Engineer: The target is a Nif11 domain-containing protein from Synechococcales.

Target sequence: MGKKCTKYEKEKRILQFVQMLSKGAVNSELIRYAADEWGIGKRQAEDYLAEARQVVIDDVNHDRKVVVAEMVHMMKAVMKEGFRTGQLNSVIGAANTLSRVAKL

Starting antibody Fv, with heavy and light chains each numbered sequentially: VH: EVQLQQSGPELVRPGASMKISCKASGYRFRYHFMNWVKQSHGKNLEWIGLISPLRGITSYNQKFKGKATLTVDKSSSTAYMELLSLTSEDSAVYYCARYLVIPGNDTMFDYWGQGTTLTVSS VL: QAVVTQESALTTSPGETVTLTCRSSTGAITEGTDVNWVQEKPDHLFTGLIGGTSSRVPGVPARFSGSLIGDKAALTITGAQTEDEAIYFCALWIDDLWVFGGGTKLTVL

The two are predicted to dock like this:
């Protein structure tokens, strides 16, 4: 099959696929690249591709979580100030926003 | 712009441990290996090892196994090297260096930190 | 462990072409060998020049080129400039280890 590789070599291969995916490479290009450069077959290349796509997905999901966390902090601040000043419409609006962000 | 900012110079006693930091900016920290290099006597370079921030995969020069430990903090985009049981032979300038993985499974060292001078004396 | 050997010092003049070499004790350096070249200027200023034997780091002047000559790796500076005065290291990936050469001090007079 292909050459046996170390954990380091595997990580290099995954990162190469991540870079190629970020530039719009399609599956057939990635599989061909893996055959040409690493001497591995379609099945093993597809395994690396799945790992690379998961890296990209995790990266996107992390960015979304940061945005959500900032929204939660902002809405809590609005609610605290609304209670302090008696602006109950603002409190209810922030609570509705938190419910949507949390999918309640 | 890519920058690697290392922690400042250290004066430590023999037998102590110390940790050097390398804060990365200007690129996606998770996607690039970080290397550590020792420069002795102002000229000789020795590779210590590398770490991938993505999954914490490390590879060490066998000479530095037990001496150096490489870690990362992805939330702060910072790589760390801890040096243990320091002796005068550990006195050197230490660098972090990023490299890119390029086509053909080759690499390209492109950016280096400014260096951290470690002095081990009584 | 492999030993990587470079010229200890070379002298050139502005406008001249100079070639620095890098040899491995383990055998010929081939296209399959990952070769990097790094420049050190005063006050520990390191910058990458070449990776993958011949691929220039973005932003590095075109006068710097990497190649293989016989069984050695080579860094060629075509039309050397006074600011090219520096120490130049090669690094080879051999047996799961980056091995640095001793460095070549290039003087431009």
């Amino acid at each position: 099959m292909g050459k046996k590789c170390t954990k380091y070599e595997k990580e290099k291969r995954i990162l190469q696929f991540v870079q190629m995916l970020s530039k719009g490479a399609v599956n057939s290009e990635l599989i061909r690249y893996a055959a040409d450069e690493w001497g591995i077959g379609k099945r093993q290349a597809e395994d690396y591709l799945a790992e690379a796509r998961q890296v990209v997905i995790d990266d996107v999901n992390h960015d979304r979580k940061v945005v959500v966390a900032e929204m939660v902090h902002m809405m809590k601040a609005v609610m605290k100030e609304g209670f302090r000043t008696g602006q109950l419409n603002s409190v209810i609006g922030a609570a509705n926003t938190l419910s949507r962000v949390a999918k309640l | 712009e890519v920058q690697l900012q290392q922690s400042g110079p250290e004066l430590v006693r023999p037998g102590a441990s110390m940790k050097i930091s390398c804060k990365a900016s200007g690129y996606r920290f998770r996607y690039h290996f970080m290397n550590w290099v020792k420069q002795s006597h102002g000229k000789n370079l020795e590779w210590i090892g590398l770490i991938s921030p993505l999954r914490g995969i490390t590879s060490y020069n066998q000479k530095f196994k037990g001496k150096a430990t490489l870690t990362v903090d992805k939330s702060s985009s910072t790589a760390y090297m801890e040096l243990l049981s320091l002796t005068s032979e550990d006195s050197a300038v230490y660098y972090c260096a990023r490299y890119l993985v390029i086509p053909g499974n080759d690499t390209m060292f492109d950016y280096w930190g400014q260096g951290t001078t470690l002095t081990v004396s009584s | 462990q492999a030993v990587v050997t470079q010229e200890s010092a070379l002298t050139t003049s502005p406008g001249e072409t100079v070639t620095l070499t890098c040899r491995s004790s383990t055998g010929a350096i081939t296209e399959g060998t990952d070769v990097n070249w790094v420049q050190e200027k005063p006050d520990h200023l390191f910058t990458g020049l070449i990776g993958g034997t011949s691929s220039r780091v973005p932003g590095v002047p075109a006068r710097f080129s990497g190649s293989l000559i016989g069984d050695k790796a080579a860094l060629t500076i075509t039309g050397a400039q006074t600011e090219d005065e520096a120490i130049y290291f090669c690094a080879l990936w051999i047996d799961d280890l980056w091995v640095f050469g001793g460095g070549t001090k290039l003087t431009v007079l």

Analyst: Every structure and outcome here is a computed prediction, not a laboratory measurement.

Engineer: The first round is heavy p.Thr58Ile. Is it beneficial, detrimental or neutral?

Analyst: Neutral, by prediction, so it is not kept. Neither threonine nor isoleucine makes steady contact with the target here, although heavy Asn105 gains packing against target Lys12.

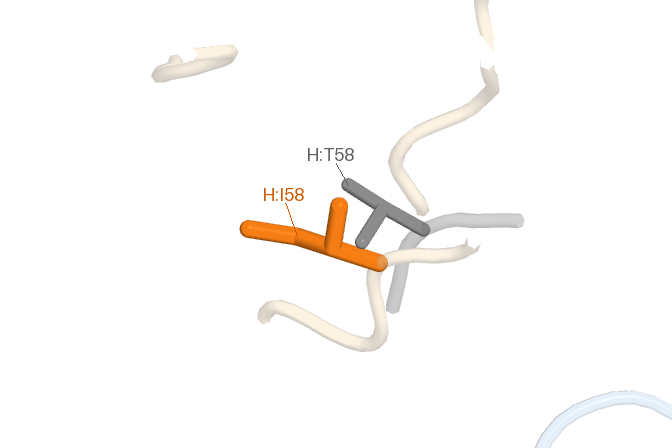
Heavy p.Thr58Ile, with the old side chain gray and the new one orange; target residues, blue in these close-ups, are too distant to be drawn. These views use one predicted model apiece and draw its polar contacts as dashes; only those that persist from model to model count as bonds in the text.

Engineer: Does heavy p.Leu50Ile sacrifice binding strength?

Analyst: Yes, predicted strength falls, and leucine stays. Both residues pack against target Tyr8, so the contacts don't explain the loss. Isoleucine branches closer to the backbone and may fit less comfortably.

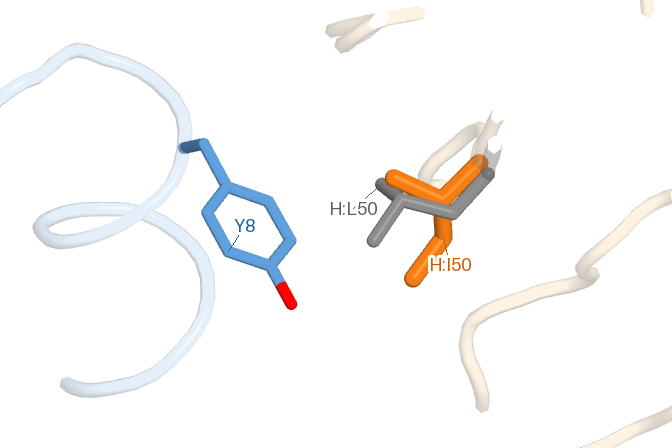
Heavy p.Leu50Ile beside target Tyr8.

Engineer: Does heavy p.Asn105Phe strengthen the hold on the target?

Analyst: No, modelled binding stays roughly where it was, and asparagine remains. Its hydrogen bonds to target Glu9, Gln16 and Lys12 vanish, and phenylalanine finds no steady partner. Heavy Tyr31 gains contact with target Gln19, and heavy Arg55 with target Ile14, perhaps compensating.

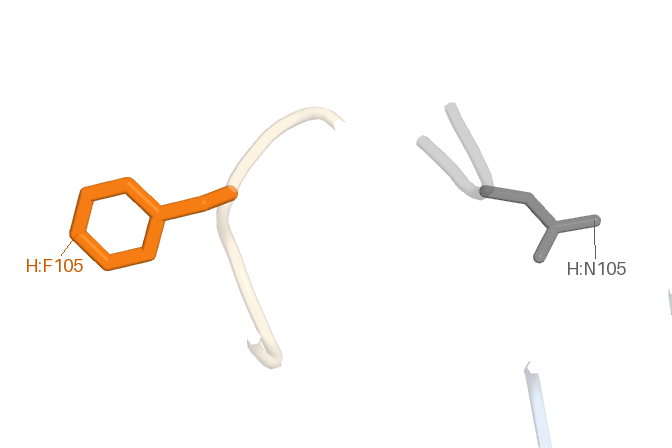
Heavy p.Asn105Phe, with the old binder laid onto the new pose and no target residue close enough to draw.

Engineer: Are heavy p.Phe33Gln, p.Ile102Phe and p.Asn105Gln neutral together?

Analyst: No, they are predicted to be detrimental and are dropped. Heavy Phe33 packs against target Tyr8, Glu11, Lys12 and Leu15, whereas glutamine keeps only Tyr8. Heavy Phe102 gains contacts with target Gln16 and Gln19, while heavy Gln105 loses asparagine's hydrogen bonds. Losing the broad aromatic face is a plausible cause, but it is not tested alone.

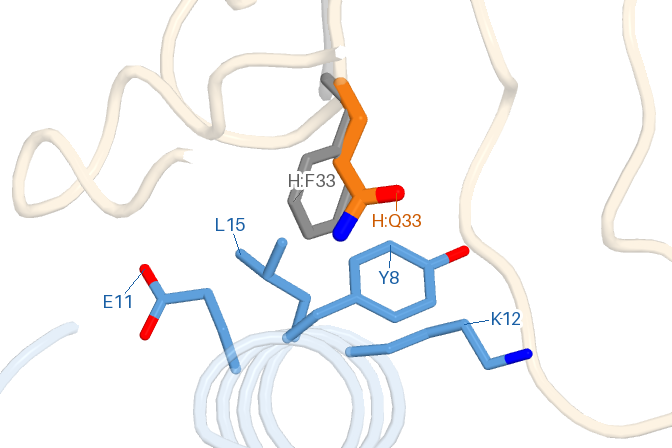
Heavy p.Phe33Gln with target Tyr8, Glu11, Lys12 and Leu15.

Engineer: Would I regret ordering heavy p.Phe33Trp, p.Leu50Arg and p.Arg55Leu?

Analyst: Probably; predicted binding gets far worse, so we leave them. The model cannot place this variant reliably. The substitutions enlarge heavy Phe33, put a charge where heavy Leu50 meets target Tyr8, and remove the arginine that forms salt bridges with target Glu11 and Glu51. Any could contribute.

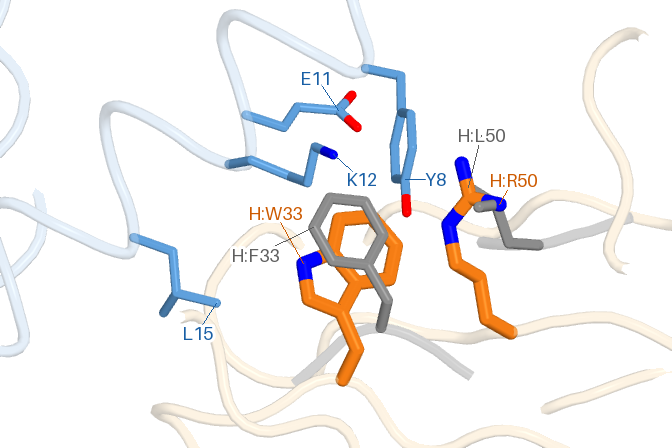
Heavy p.Phe33Trp and p.Leu50Arg with target Tyr8, Glu11, Lys12 and Leu15.

Engineer: Do heavy p.Pro103Leu and p.Asp106Gly disrupt association?

Analyst: No, they are predicted to promote it, and both carry forward. In the third heavy loop, proline only grazes target Gln16 and Tyr33, while leucine packs against Gln16 and Met20. Heavy position 106 has no steady contact either way. The backbones of heavy Val101 and Ile102 gain hydrogen bonds to target Gln19 and Gln16, respectively. Added hydrophobic reach and a more flexible loop may both help.

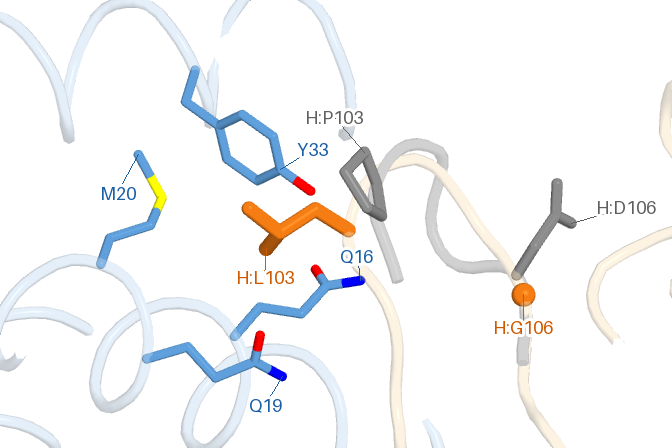
Heavy p.Pro103Leu and p.Asp106Gly with target Gln16, Gln19, Met20 and Tyr33.

Engineer: How would you label heavy p.Leu54Gly?

Analyst: Beneficial in the prediction, and it joins the best design so far. Leucine's packing on target Glu11 and Val55 disappears, but other residues gain: heavy Arg30 packs on target Asp59, heavy Tyr31 on target Val56, and heavy Arg55 on target Glu51. Glycine may relieve crowding or let the second heavy loop turn more easily.

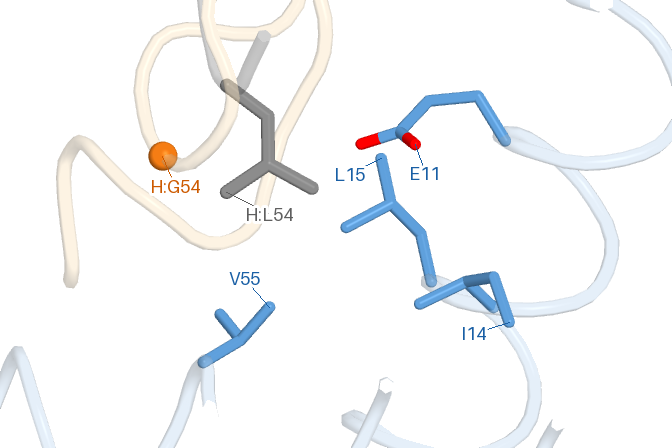
Heavy p.Leu54Gly with target Glu11, Ile14, Leu15 and Val55.

Engineer: Do heavy p.Thr58Ile, p.Tyr99Leu and p.Thr107Pro cost binding strength?

Analyst: No, computed strength improves, and all three are kept. Heavy Pro107 packs against target Lys12, which threonine only brushes. Heavy Leu99 gives up tyrosine's hydrogen bond and most of its contact with target Tyr8. Heavy position 58 now has a backbone hydrogen bond to target Lys7 with either side chain. Proline may steady the loop, though the credit belongs to the group.

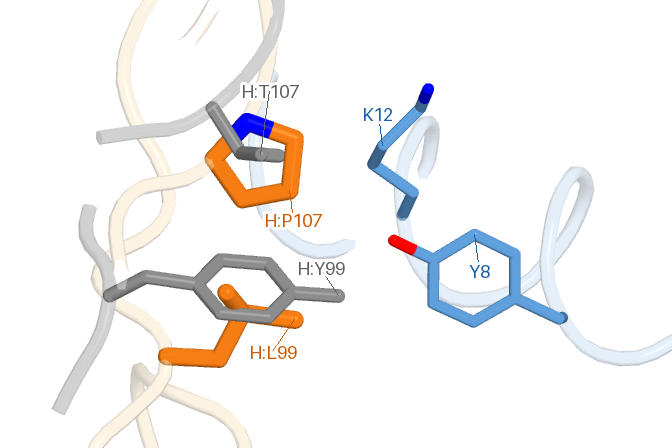
Heavy p.Thr107Pro and p.Tyr99Leu with target Tyr8 and Lys12.

Engineer: Does light p.Asp34Asn tighten the grip?

Analyst: No, predicted binding gets much weaker, so aspartate stays. It only skims target Tyr8 and Lys12, yet with asparagine no dependable pose emerges. Those faint contacts don't explain so large a loss. Because the side chains are similar in size, I infer that the negative charge matters, perhaps by attracting target Lys12.

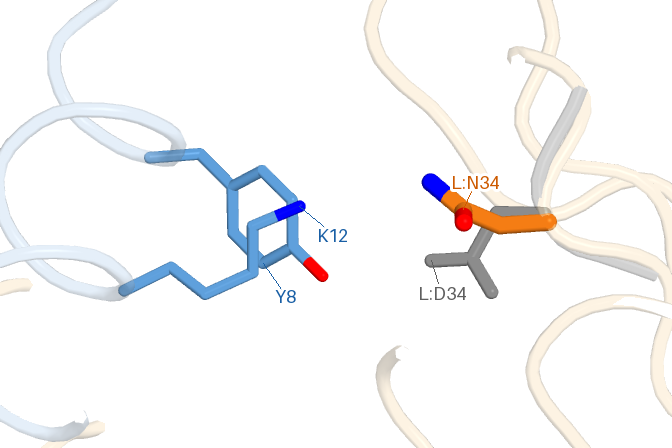
Light p.Asp34Asn laid onto the earlier design's pose, with target Tyr8 and Lys12.

Engineer: Is heavy p.Ser52Arg with light p.Asp34Lys a neutral change?

Analyst: No, it is strongly detrimental in the model and is discarded. The binder's placement becomes uncertain. Heavy Ser52 normally hydrogen-bonds to target Glu11, where arginine may be too bulky, and light Lys34 reverses the charge near target Lys12. Their effects cannot be separated.

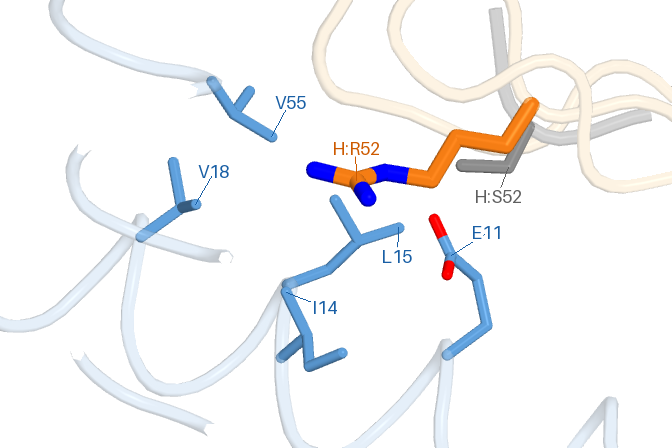
Heavy p.Ser52Arg laid onto the earlier design's pose, with target Glu11, Ile14, Leu15, Val18 and Val55.

Engineer: Would heavy p.Arg28Tyr and p.Arg55Tyr be an order to regret?

Analyst: Probably; expected binding is far worse, and both arginines stay. Heavy Arg28 pairs with target Asp59 and Asp63, and heavy Arg55 with target Glu11 and Glu51. Tyrosine cannot form those salt bridges, which may be why the model finds no convincing arrangement.

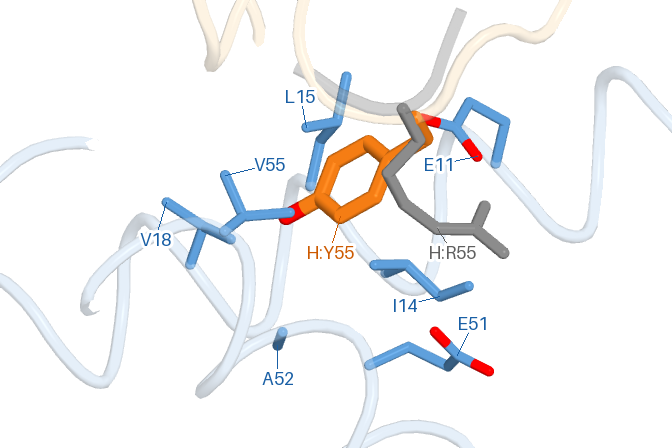
Heavy p.Arg55Tyr laid onto the earlier design's pose, with target residues including Glu11, Ile14, Glu51 and Val55.

Engineer: Is association disrupted by heavy p.Arg30Lys, p.Ile57Arg and p.Pro107Glu?

Analyst: Yes, it is predicted to weaken, so none is kept. Heavy Lys30 retains the salt bridge to target Asp59 but loses packing on His62. Heavy Arg57 loses isoleucine's packing on target Lys7, and heavy Ser52 lets go of target Glu11. Heavy Glu107 adds a salt bridge to target Lys12 and a hydrogen bond to Tyr8, but these apparently do not cover the losses.

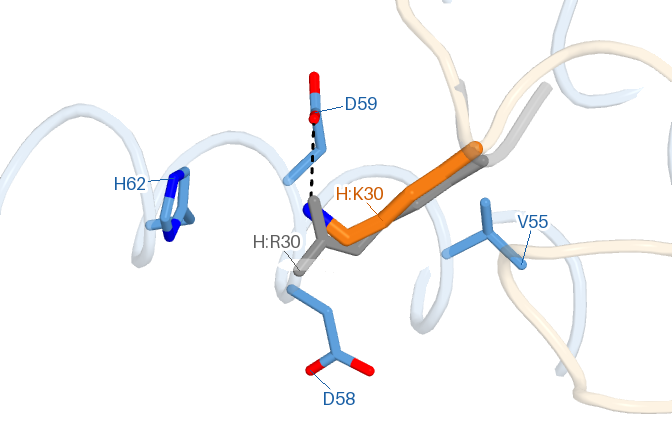
Heavy p.Arg30Lys with target Val55, Asp58, Asp59 and His62.

Engineer: Which label fits heavy p.Ser52Trp, p.Ile102Thr and p.Leu103Met?

Analyst: Detrimental, by a large predicted margin, and they are dropped. Heavy Trp52 spreads across target Glu11, Ile14, Leu15, Val18 and Val55 but loses serine's hydrogen bond, while heavy Ile57 and Ile58 lose target Lys7. Heavy Thr102 keeps the backbone bond to target Gln16, and heavy Met103 trades packing on Gln16 for target Tyr33. Tryptophan may push its loop out of place despite touching more residues.

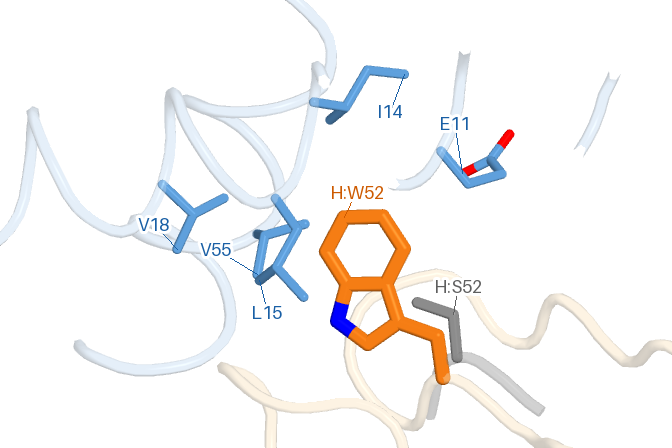
Heavy p.Ser52Trp with target Glu11, Ile14, Leu15, Val18 and Val55.

Engineer: Is any strength sacrificed with heavy p.Leu103Met and p.Gly104Asn?

Analyst: No, predicted strength is about the same, and the best design so far stands. Methionine keeps target Met20 but loses Gln16. Asparagine preserves the backbone hydrogen bond to target Tyr33 and adds packing there. This tolerance suggests methionine is not the main problem in the previous round.

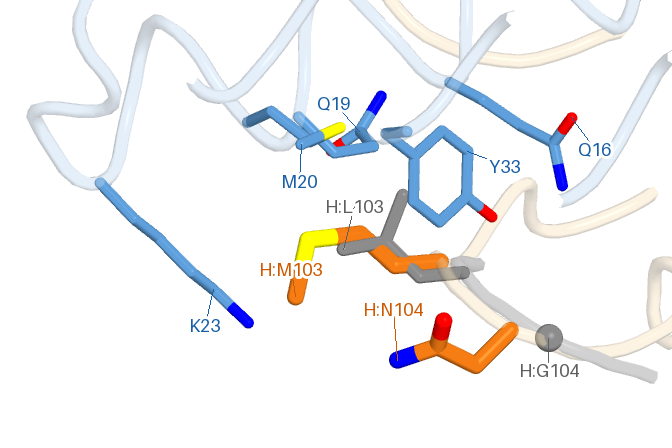
Heavy p.Leu103Met and p.Gly104Asn with target Gln16, Gln19, Met20, Lys23 and Tyr33.

Engineer: Do heavy p.Tyr31Arg and p.Leu99Phe strengthen binding?

Analyst: No, modelled binding weakens, so neither carries forward. Heavy Tyr31 packs on target Val18, Val55 and Asp59, hydrogen-bonds to Asp59, and has a backbone bond to Gln19. Arginine offers only Val18 packing and a salt bridge to Asp59, possibly a poor exchange for the ring. Heavy position 99 makes only slight contact with target Tyr8 either way.

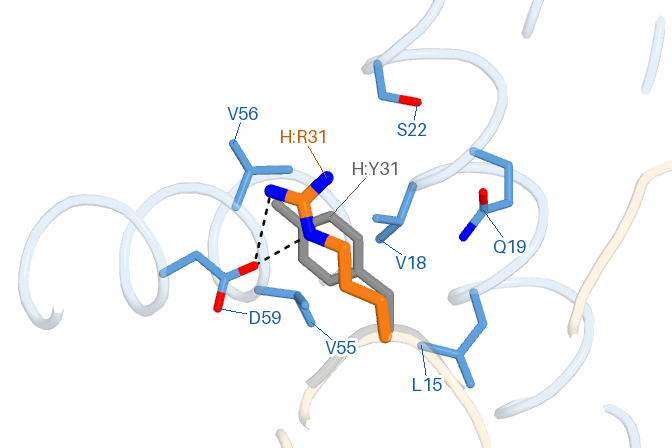
Heavy p.Tyr31Arg with target residues including Val18, Gln19, Val55 and Asp59.

Engineer: Is binding indifferent to heavy p.Gly104Arg with light p.Asp34Gly?

Analyst: No, the pair is predicted to be very detrimental and is set aside. No reliable pose results. Arginine adds bulk where heavy Gly104 bonds to target Tyr33, but it need not be responsible: every tested replacement of light Asp34 removes the negative charge and comes with this same uncertainty.

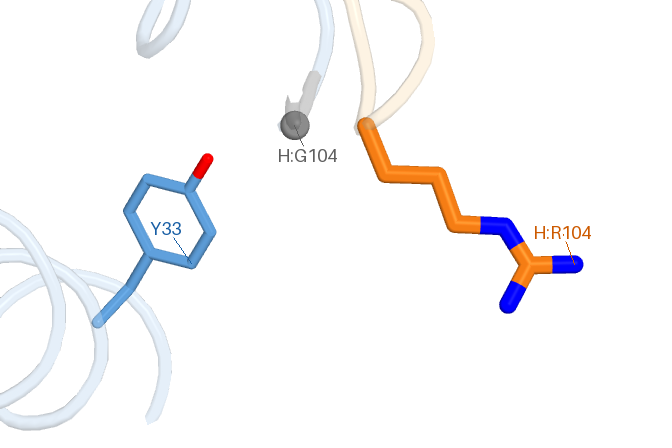
Heavy p.Gly104Arg laid onto the earlier design's pose, with target Tyr33.

Engineer: Would I regret heavy p.Tyr31Leu?

Analyst: Probably; computed binding gets worse, and tyrosine stays. Leucine keeps only target Val18, losing Val55, Asp59 and Gln19. With the arginine variant, this suggests the site prefers a side chain that can both cover the valines and hydrogen-bond to the aspartate.

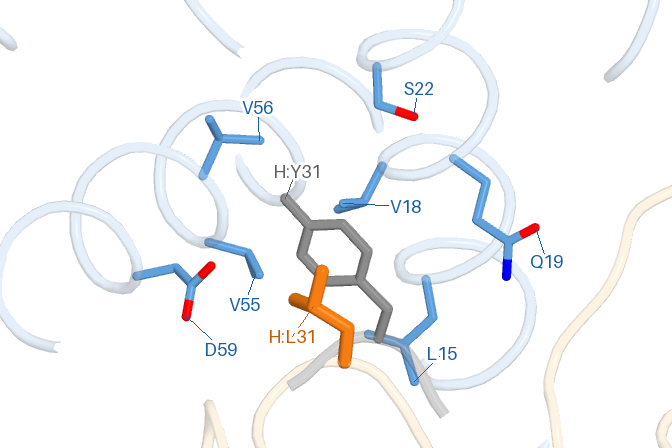
Heavy p.Tyr31Leu with target residues including Val18, Gln19, Val55 and Asp59.

Engineer: Do heavy p.Arg28Ser and p.Pro107Lys disturb association?

Analyst: Yes, severely in the prediction, so they are not adopted. Serine loses the salt bridges to target Asp59 and Asp63. Lysine packs on target Tyr8 and Lys12 but brings a positive charge beside the latter. Both changes plausibly worsen the charge match.

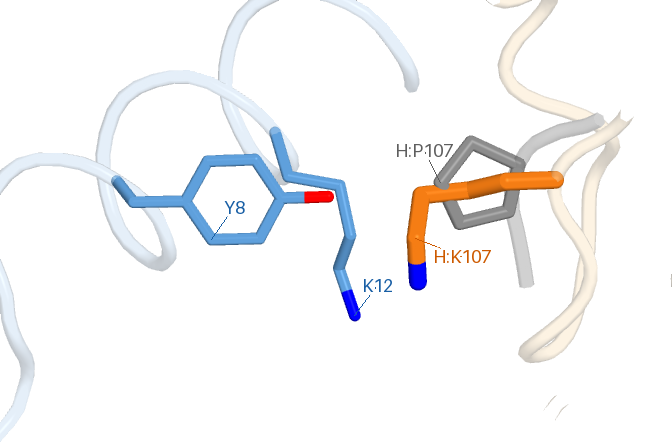
Heavy p.Pro107Lys with target Tyr8 and Lys12.

Engineer: Which design comes out best overall?

Analyst: The one carrying heavy p.Leu54Gly, p.Thr58Ile, p.Tyr99Leu, p.Pro103Leu, p.Asp106Gly and p.Thr107Pro. It is predicted to bind far better than the start, with a confidently modelled interface.

Its sequence is: VH: EVQLQQSGPELVRPGASMKISCKASGYRFRYHFMNWVKQSHGKNLEWIGLISPGRGIISYNQKFKGKATLTVDKSSSTAYMELLSLTSEDSAVYYCARLLVILGNGPMFDYWGQGTTLTVSS VL: QAVVTQESALTTSPGETVTLTCRSSTGAITEGTDVNWVQEKPDHLFTGLIGGTSSRVPGVPARFSGSLIGDKAALTITGAQTEDEAIYFCALWIDDLWVFGGGTKLTVL

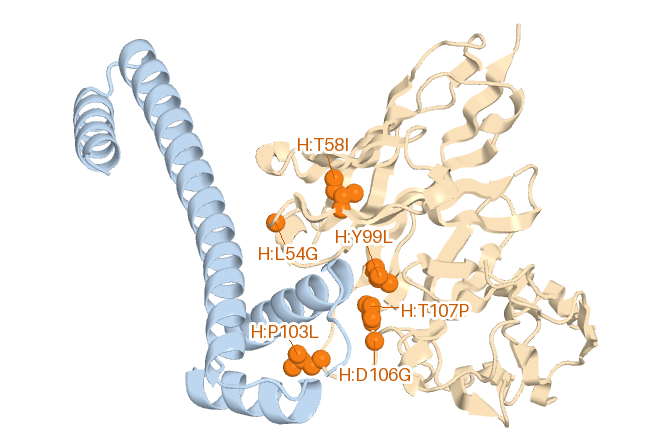
The whole final complex, with the target pale blue, the binder pale orange and side chains that differ from the start as orange spheres.

Engineer: So what does this target want from a binder?

Analyst: The predictions favor arginines at heavy 28, 30 and 55, facing acidic residues on the target's helices: Asp59, Asp63, Glu11 and Glu51. They favor heavy Tyr31 bridging target Val18, Val55 and Asp59, heavy Phe33 lying across target Tyr8 through Leu15, and heavy Leu50 and light Trp93 against target Tyr8. Small residues suit heavy 52 and 54, with serine bonding to target Glu11. The preferred third heavy loop offers backbone bonds to target Gln16 and Tyr33, a hydrophobic residue at heavy 103 for target Met20, and heavy Pro107 against target Lys12.

The clearest single-substitution warning is against removing light Asp34's charge; leucine at heavy 31 and isoleucine at heavy 50 also lower predicted binding. Combined substitutions argue, less directly, against bulk at heavy 52, losing the arginines, and charged residues at heavy 107.